The target was a LytTR family transcriptional regulator from Saprospirales.

Target sequence: MKMIKLPNEALPLRSRYGGITRPPHSGRKVALPTIDGFIFKRVEQIVLLEAEGNYTSLQFADGSQILVCKTLRNTENMLARHPQFIRIHRSYTINLNHLEKYIRGKGGYVVMENGRNISVSNSRKPMFMQALEYYFGKGEE

Starting minibinder sequence: SPLENMTLDELKAAAAEAVQQMRAERRAAGDNEDGPGMDDYAKTPTGKLLDRLMAEYRRRMNQ

The two are predicted to dock like this:
Amino acid sequence: MKMIKLPNEALPLRSRYGGITRPPHSGRKVALPTIDGFIFKRVEQIVLLEAEGNYTSLQFADGSQILVCKTLRNTENMLARHPQFIRIHRSYTINLNHLEKYIRGKGGYVVMENGRNISVSNSRKPMFMQALEYYFGKGEE
Amino acid sequence: SPLENMTLDELKAAAAEAVQQMRAERRAAGDNEDGPGMDDYAKTPTGKLLDRLMAEYRRRMNQ
């Protein structure tokens, strides 16, 4: 049997179909700088990011929260390689893999799998709708 | 009261309380990018208190 080699071939991507490749369920860990030191969490467990002044609260699928010693913007930069994270509000970034619903209308908001309801800022709605279409394929408006 | 006299546990509890207070203030103001002029929450009294609590905790952890 041949030894398994590290492939130098490009991985298949859904980009040829206009979609973003979704990460696997078992994902990489991110190092979260907290007041007590670093906490290492799997990226797929992050439901949303919430600004708390100069800090960011990360809410996880198990219902726990971690206060990260970085601003929302800097926390997003730590997660930049993960296309599932999108800013929908000046105070909120969500993980599209934990999106349950989007309720359309003038007061449009998302429902996250952890039960959180979060308004999508009016100025961000066009980009949000484009991101949904790109990430999940064709969606409404 | 000087933060230097608080224990590490008291500092953490106060920081958690400050986060909950900031959330309450944001909710009461209708936190909406297009809504009434929402100030930078880092610069509010509660946001500045959170910064001081976190800084004091970190200072002790570096000793």

All structures and binding outcomes described here are predictions from modelled interfaces, not measurements.

The first trial introduced V19M/M38Q/L50R into the binder. V19 in helix 1 had packed against target E52 and L67, M38 in helix 2 had grazed target R90, and L50 in helix 3 had rested on target Y55. The variant scored far below the starting design, which remained the baseline. R50 left Y55 for a salt bridge with target E52, Q38 met target E50 and E52, and M19 kept only L67. The pose shifted and binder R23 lost its salt bridge to target E50, suggesting that the new side chains competed for an already occupied acidic patch.

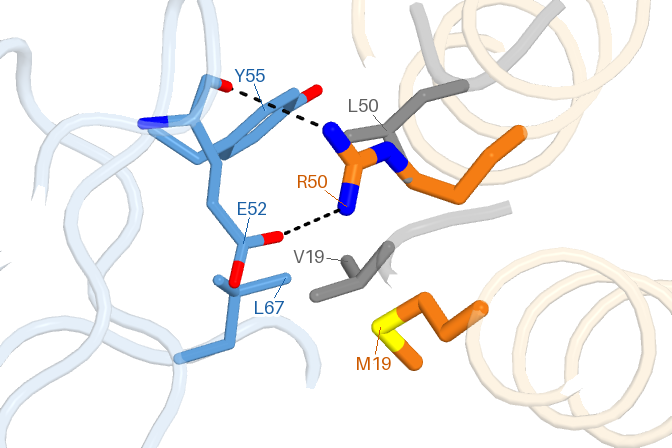
L50R and V19M beside target E52, Y55 and L67, with old side chains gray, new ones orange and target residues blue. These views use one predicted model apiece and draw its polar contacts as dashes; the description keeps to bonds found in a majority of the models.

The second trial, G37S/Y57H, changed a loop glycine without a stable partner and a helix 3 tyrosine that packed against target I35 and D36 and hydrogen-bonded to the latter. Predicted binding was reduced. H57 kept the hydrogen bond but packed only against I35, while S37 brushed target R90. Serine may have restricted the loop, although its effect was not isolated.

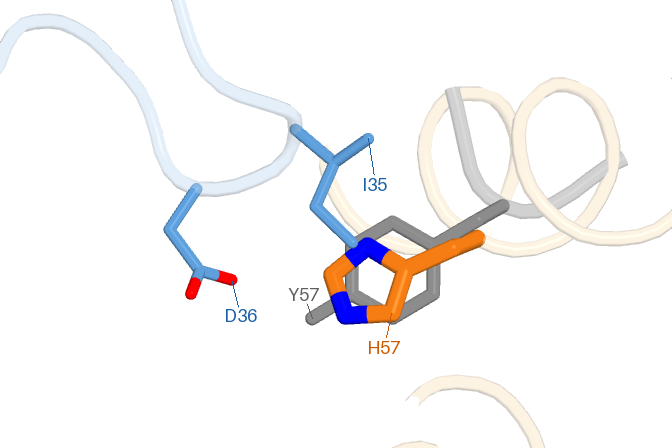
Y57H with target I35 and D36.

In the third trial, K12A/D31I replaced the helix 1 lysine paired with target D36 and a loop aspartate that paired with target R90 and hydrogen-bonded to target H89 and S91. The calculation strongly disfavored the variant and gave no reliable pose. Neither replacement carries a charge, so the binder probably lost electrostatic anchors at separate parts of the site.

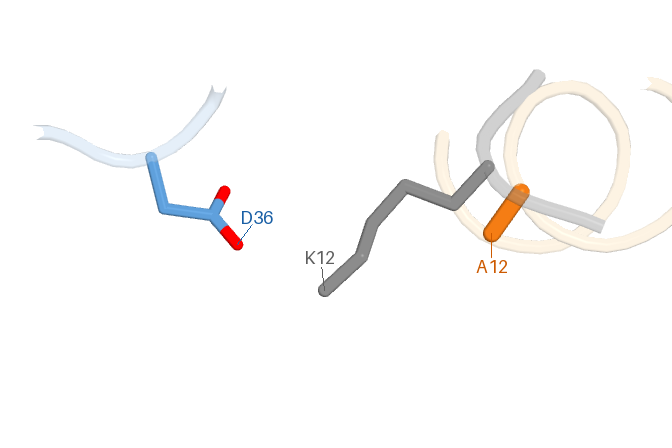
K12A near target D36, superimposed on the baseline pose.

V19I/R23L, the fourth trial, altered helix 1. V19 lay against target E52 and L67, while R23 formed salt bridges with target E50 and E52 and hydrogen bonds with target S57 and Q65. Predicted binding fell sharply, and the binder could not be placed with confidence. Leucine cannot supply arginine's polar interactions, a likelier cause than the modest enlargement of V19.

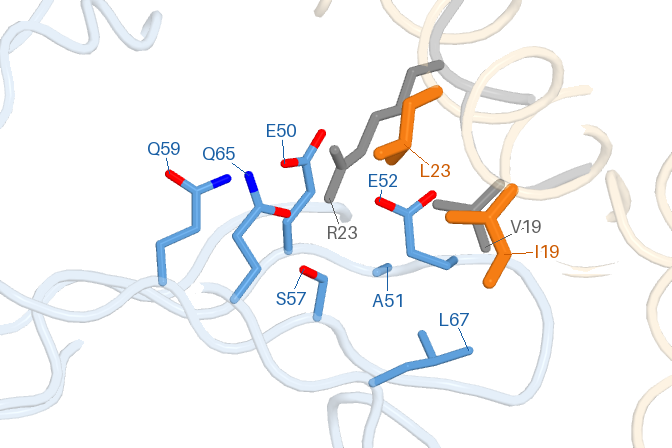
R23L and V19I overlaid on the baseline pose, with target E50, E52, S57, Q65 and L67.

The fifth trial, R23K/E33W, changed the same arginine and a loop glutamate that lay against target S121. The modelled interface deteriorated greatly. K23 preserved the salt bridges to target E50 and E52 but not the hydrogen bonds to S57 and Q65, and W33 only skimmed target H89. Either the lost bonds or a bulky ring in a polar loop could have been responsible.

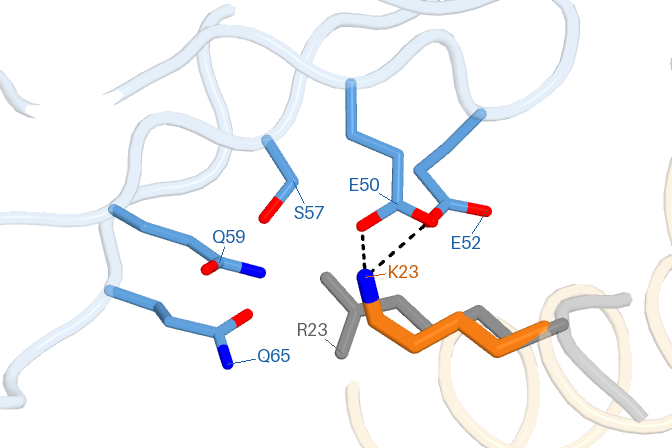
R23K among target E50, E52, S57, Q59 and Q65.

The sixth trial combined A15I/M38P/Y57H. A15 in helix 1 had no persistent contact, M38 grazed target R90, and Y57 engaged target I35 and D36. This variant scored far above the baseline and replaced it. I15 lightly touched target I35 and L67, P38 packed against target A51 and R90, and H57 hydrogen-bonded to both D36 and the I35 backbone. Elsewhere, binder M22 reached target G53 and binder D31 gained hydrogen bonds to target H89 and S119. Proline may have stiffened the start of helix 2 and positioned the preceding loop, but no mutation can be credited alone, and Y57H had earlier accompanied a loss.

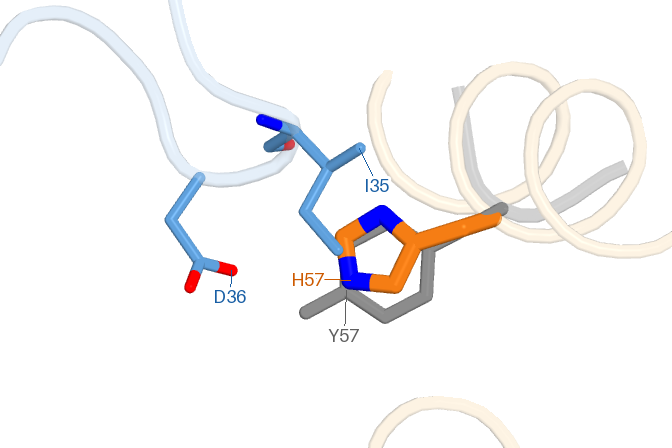
Y57H alongside target I35 and D36.

The seventh trial placed E33D/G35D in the loop of the new baseline. Both original residues hydrogen-bonded through their backbones to target R90, and E33 also bonded to target S123. The pair was disfavored by the calculation. D33 merely packed against target S121, and D35 against R90. Although binder D31 gained a salt bridge to R90, shorter reach and the loss of glycine's flexibility plausibly cost the loop its hydrogen-bonding geometry.

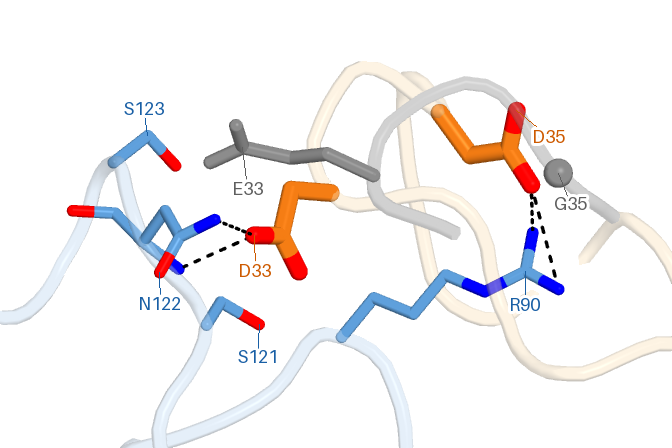
E33D and G35D with target R90, S121, N122 and S123.

In the eighth trial, L50F/M54L reshaped the hydrophobic face of helix 3, where L50 touched target Y55 and M54 lay across target I35, Y55 and L67. Predicted binding was greatly reduced, and no dependable pose emerged. Both replacements are nonpolar, which suggests that shape mattered here: a rigid ring or a branched chain may not fit where leucine and flexible methionine did.

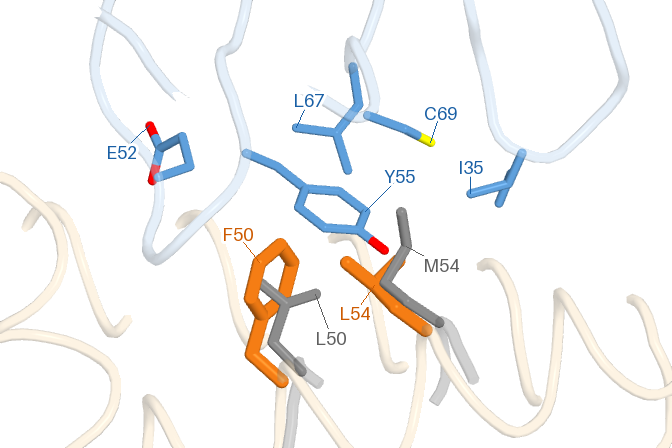
M54L and L50F near target I35, Y55, L67 and C69.

K12F/D31N/E33Q followed in the ninth trial. K12 paired with target D36, D31 bonded to target H89 and S119, and E33 bonded to target R90 and S123. The variant scored far below the baseline, with its placement unresolved. Amides can still hydrogen-bond, so the cause may have been the loop's lost negative charge, the removal of the lysine's salt bridge, or both.

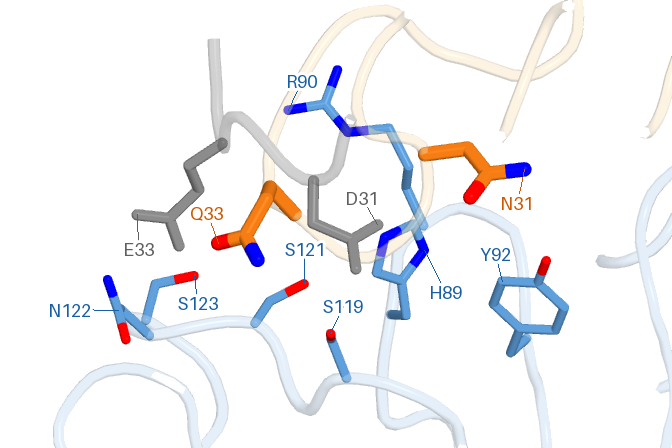
E33Q and D31N superimposed on the baseline pose, with target H89, R90, S119 and S123.

The tenth trial, V19I/R23I, returned to the valine against target E52 and L67 and the arginine spanning target E50, E52, S57 and Q65. It was heavily disfavored by the calculation and yielded no trustworthy pose. A hydrocarbon at position 23 would presumably leave the target's carboxylates uncompensated, although V19I accompanied both this mutation and R23L and may have contributed.

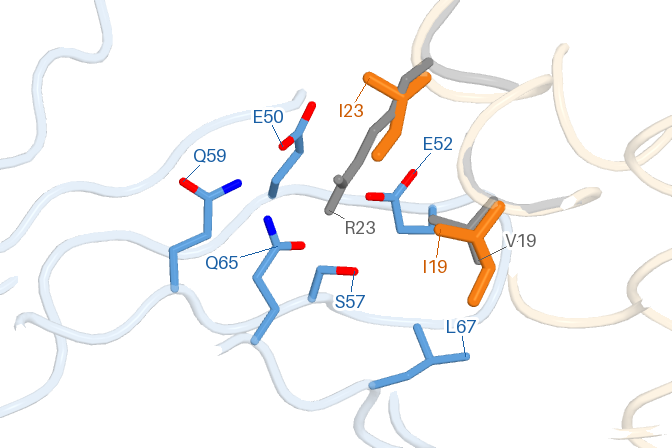
R23I and V19I laid over the baseline pose, with target E50, E52, S57, Q65 and L67.

The eleventh trial made K12Q/E33R/L50Q, at residues that respectively contacted target D36, target R90 and S123, and target Y55. Predicted binding dropped steeply, leaving the binder's position uncertain. Arginine near target R90 could have been repelled, while the glutamines would be expected to remove a salt bridge and weaken nonpolar packing.

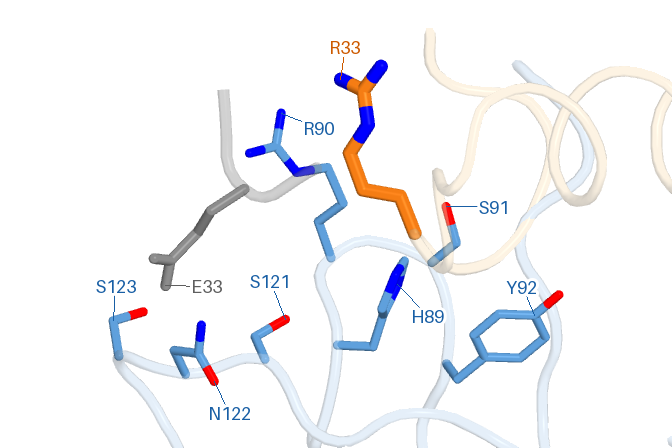
E33R overlaid on the baseline pose near target R90, S121, N122 and S123.

In the twelfth trial, G37Y/D51I replaced a loop glycine in glancing contact with target R90 and the helix 3 aspartate that hydrogen-bonded to target N54 and Y55. The variant scored far lower than the baseline, and no reliable complex was obtained. Isoleucine's side chain cannot accept those bonds, and tyrosine may have crowded the turn into helix 2.

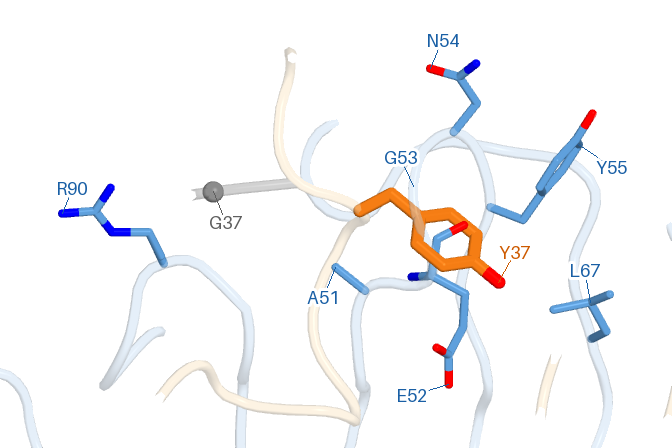
G37Y superimposed on the baseline pose, with target A51, E52, G53 and R90.

The thirteenth trial comprised R23K/D34N/D40E. R23 engaged target E50, E52, S57 and Q65, D34 in the loop brushed target R90, and D40 in helix 2 had no regular partner. Predicted binding was essentially unchanged, and the baseline was retained. This time K23 kept the hydrogen bonds as well as the salt bridges, and binder R27 also paired with target E50. Lysine could evidently serve in this setting, so the fifth trial's loss may have reflected E33W or the earlier background.

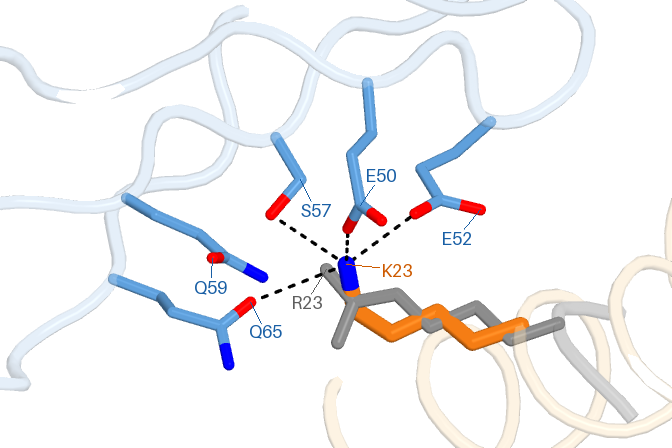
R23K with target E50, E52, S57, Q59 and Q65.

P38E/H57Y, the fourteenth trial, exchanged the proline against target A51 and R90 and reverted the histidine bonded to target I35 and D36. The modelled interface deteriorated. E38 formed salt bridges with target R73 and R87, but Y57 lacked the bond to the I35 backbone, and the binder loop lost hydrogen bonds to target H89 and S123. The new ion pairs apparently did not make up for what was given up.

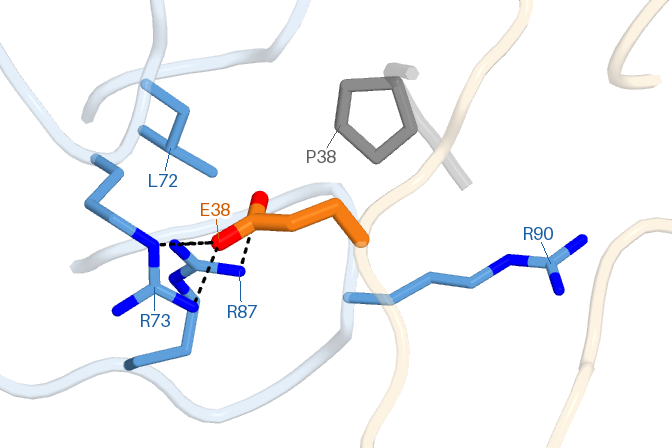
P38E near target L72, R73, R87 and R90, with the baseline binder laid onto the variant's pose.

The fifteenth trial applied R23H/D31G/D51N to the arginine at target E50 and E52, the loop aspartate at target H89 and S119, and the helix 3 aspartate at target N54 and Y55. The calculation disfavored it by a wide margin and did not settle on a pose. Histidine is shorter than arginine and mostly neutral, glycine has no side chain, and asparagine is uncharged, so several polar anchors were probably weakened together.

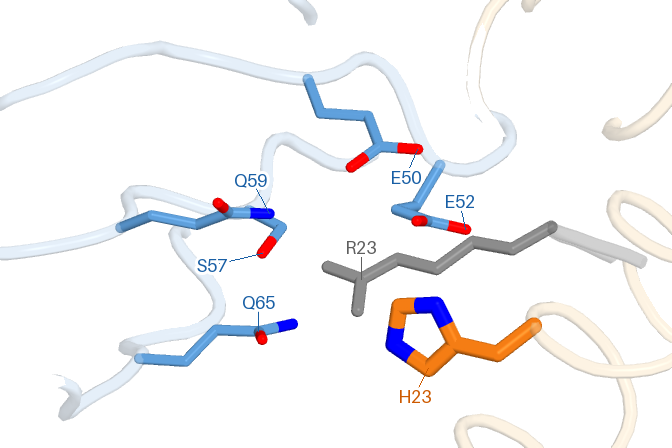
R23H beside target E50, E52, S57, Q59 and Q65.

In the sixteenth trial, N5Q/Y41E changed residues in the N-terminal loop and helix 2, neither in steady contact with the target. Predicted binding improved, and both mutations entered the baseline. Q5 still had no partner, whereas E41 hydrogen-bonded to the backbone of target G53, and binder P38 traded its contact with target R90 for G53. A closer fit around that target loop is the likelier explanation, though Y41E was not tested alone.

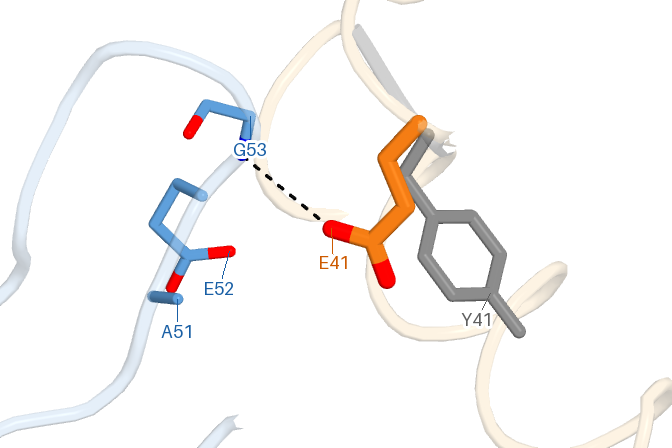
Y41E with target A51, E52 and G53.

The seventeenth trial introduced R23N/P38Q/E41T. R23 held its network around target E50 and E52, P38 lay against target A51 and G53, and E41 bonded to the G53 backbone. The modelled interface deteriorated severely. T41 kept that bond and Q38 added others to the backbones of target G53 and L72, but N23 only hydrogen-bonded to E52. Losing the long cation, perhaps together with proline's rigidity, seems to have outweighed the additions.

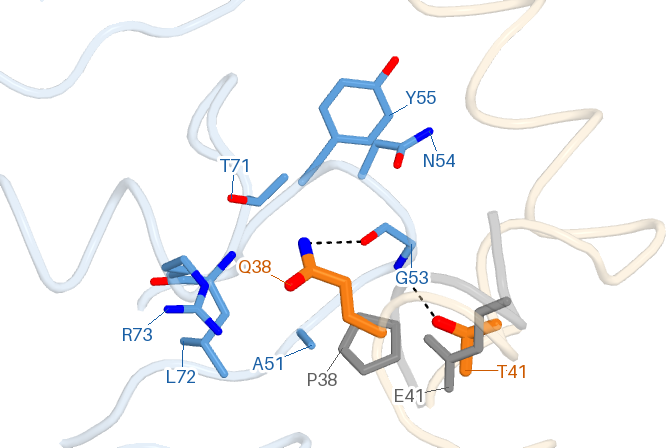
P38Q and E41T near target A51, G53, T71 and L72.

The eighteenth trial, E41K/D51K, reversed the charges of the glutamate bonded to target G53 and the aspartate bonded to target N54 and Y55. The variant scored far below the baseline and could not be positioned reliably. Lysine's side chain donates hydrogen bonds but cannot accept them, which probably suited this part of the target poorly.

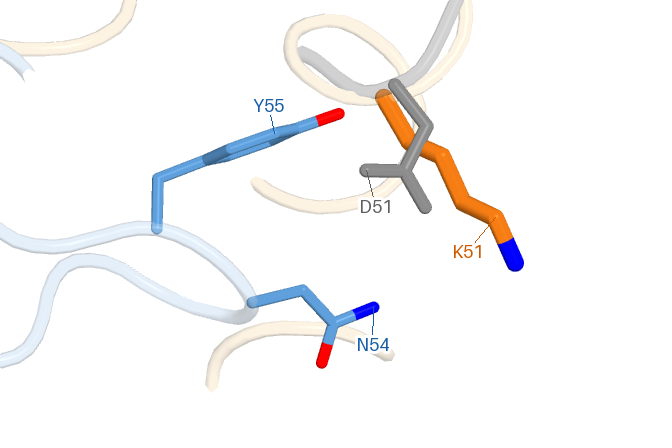
D51K with target N54 and Y55.

The best design overall came from the sixteenth trial. It carried N5Q/A15I/M38P/Y41E/Y57H, scored far above the starting design and had a confidently predicted interface.

Final sequence: SPLEQMTLDELKAAIAEAVQQMRAERRAAGDNEDGPGPDDEAKTPTGKLLDRLMAEHRRRMNQ

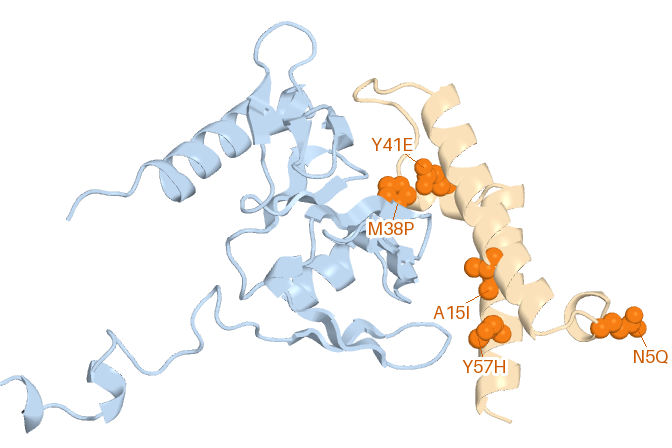
The final complex, with the target pale blue, the binder pale orange and side chains that differ from the start as orange spheres.

Taken together, the predictions favored a binder that met target E50 and E52 with long, positively charged side chains at positions 23 and 26. Arginine at 23 also reached target S57 and Q65, and lysine matched it in one background. Binder K12 supplied a further positive charge opposite target D36. Nonpolar packing came from binder V19 and M22 around target E52, G53 and L67, and from binder L50 and M54 over target I35, Y55 and L67.

The calculation also favored acidic hydrogen-bond acceptors on the binder: D31 at target H89 and S119, E33 at target S123, E41 at the target G53 backbone, and D51 at target N54 and Y55. Proline at 38 and histidine at 57 were favored in combination. Because mutations always came in groups, these individual preferences remain inferences. On that basis, the predictions argued against short or nonpolar residues at 23, neutralizing the acids at 31, 33 and 51 or making them basic, replacing the loop glycines at 35 and 37, and reshaping the nonpolar residues at 19, 50 and 54.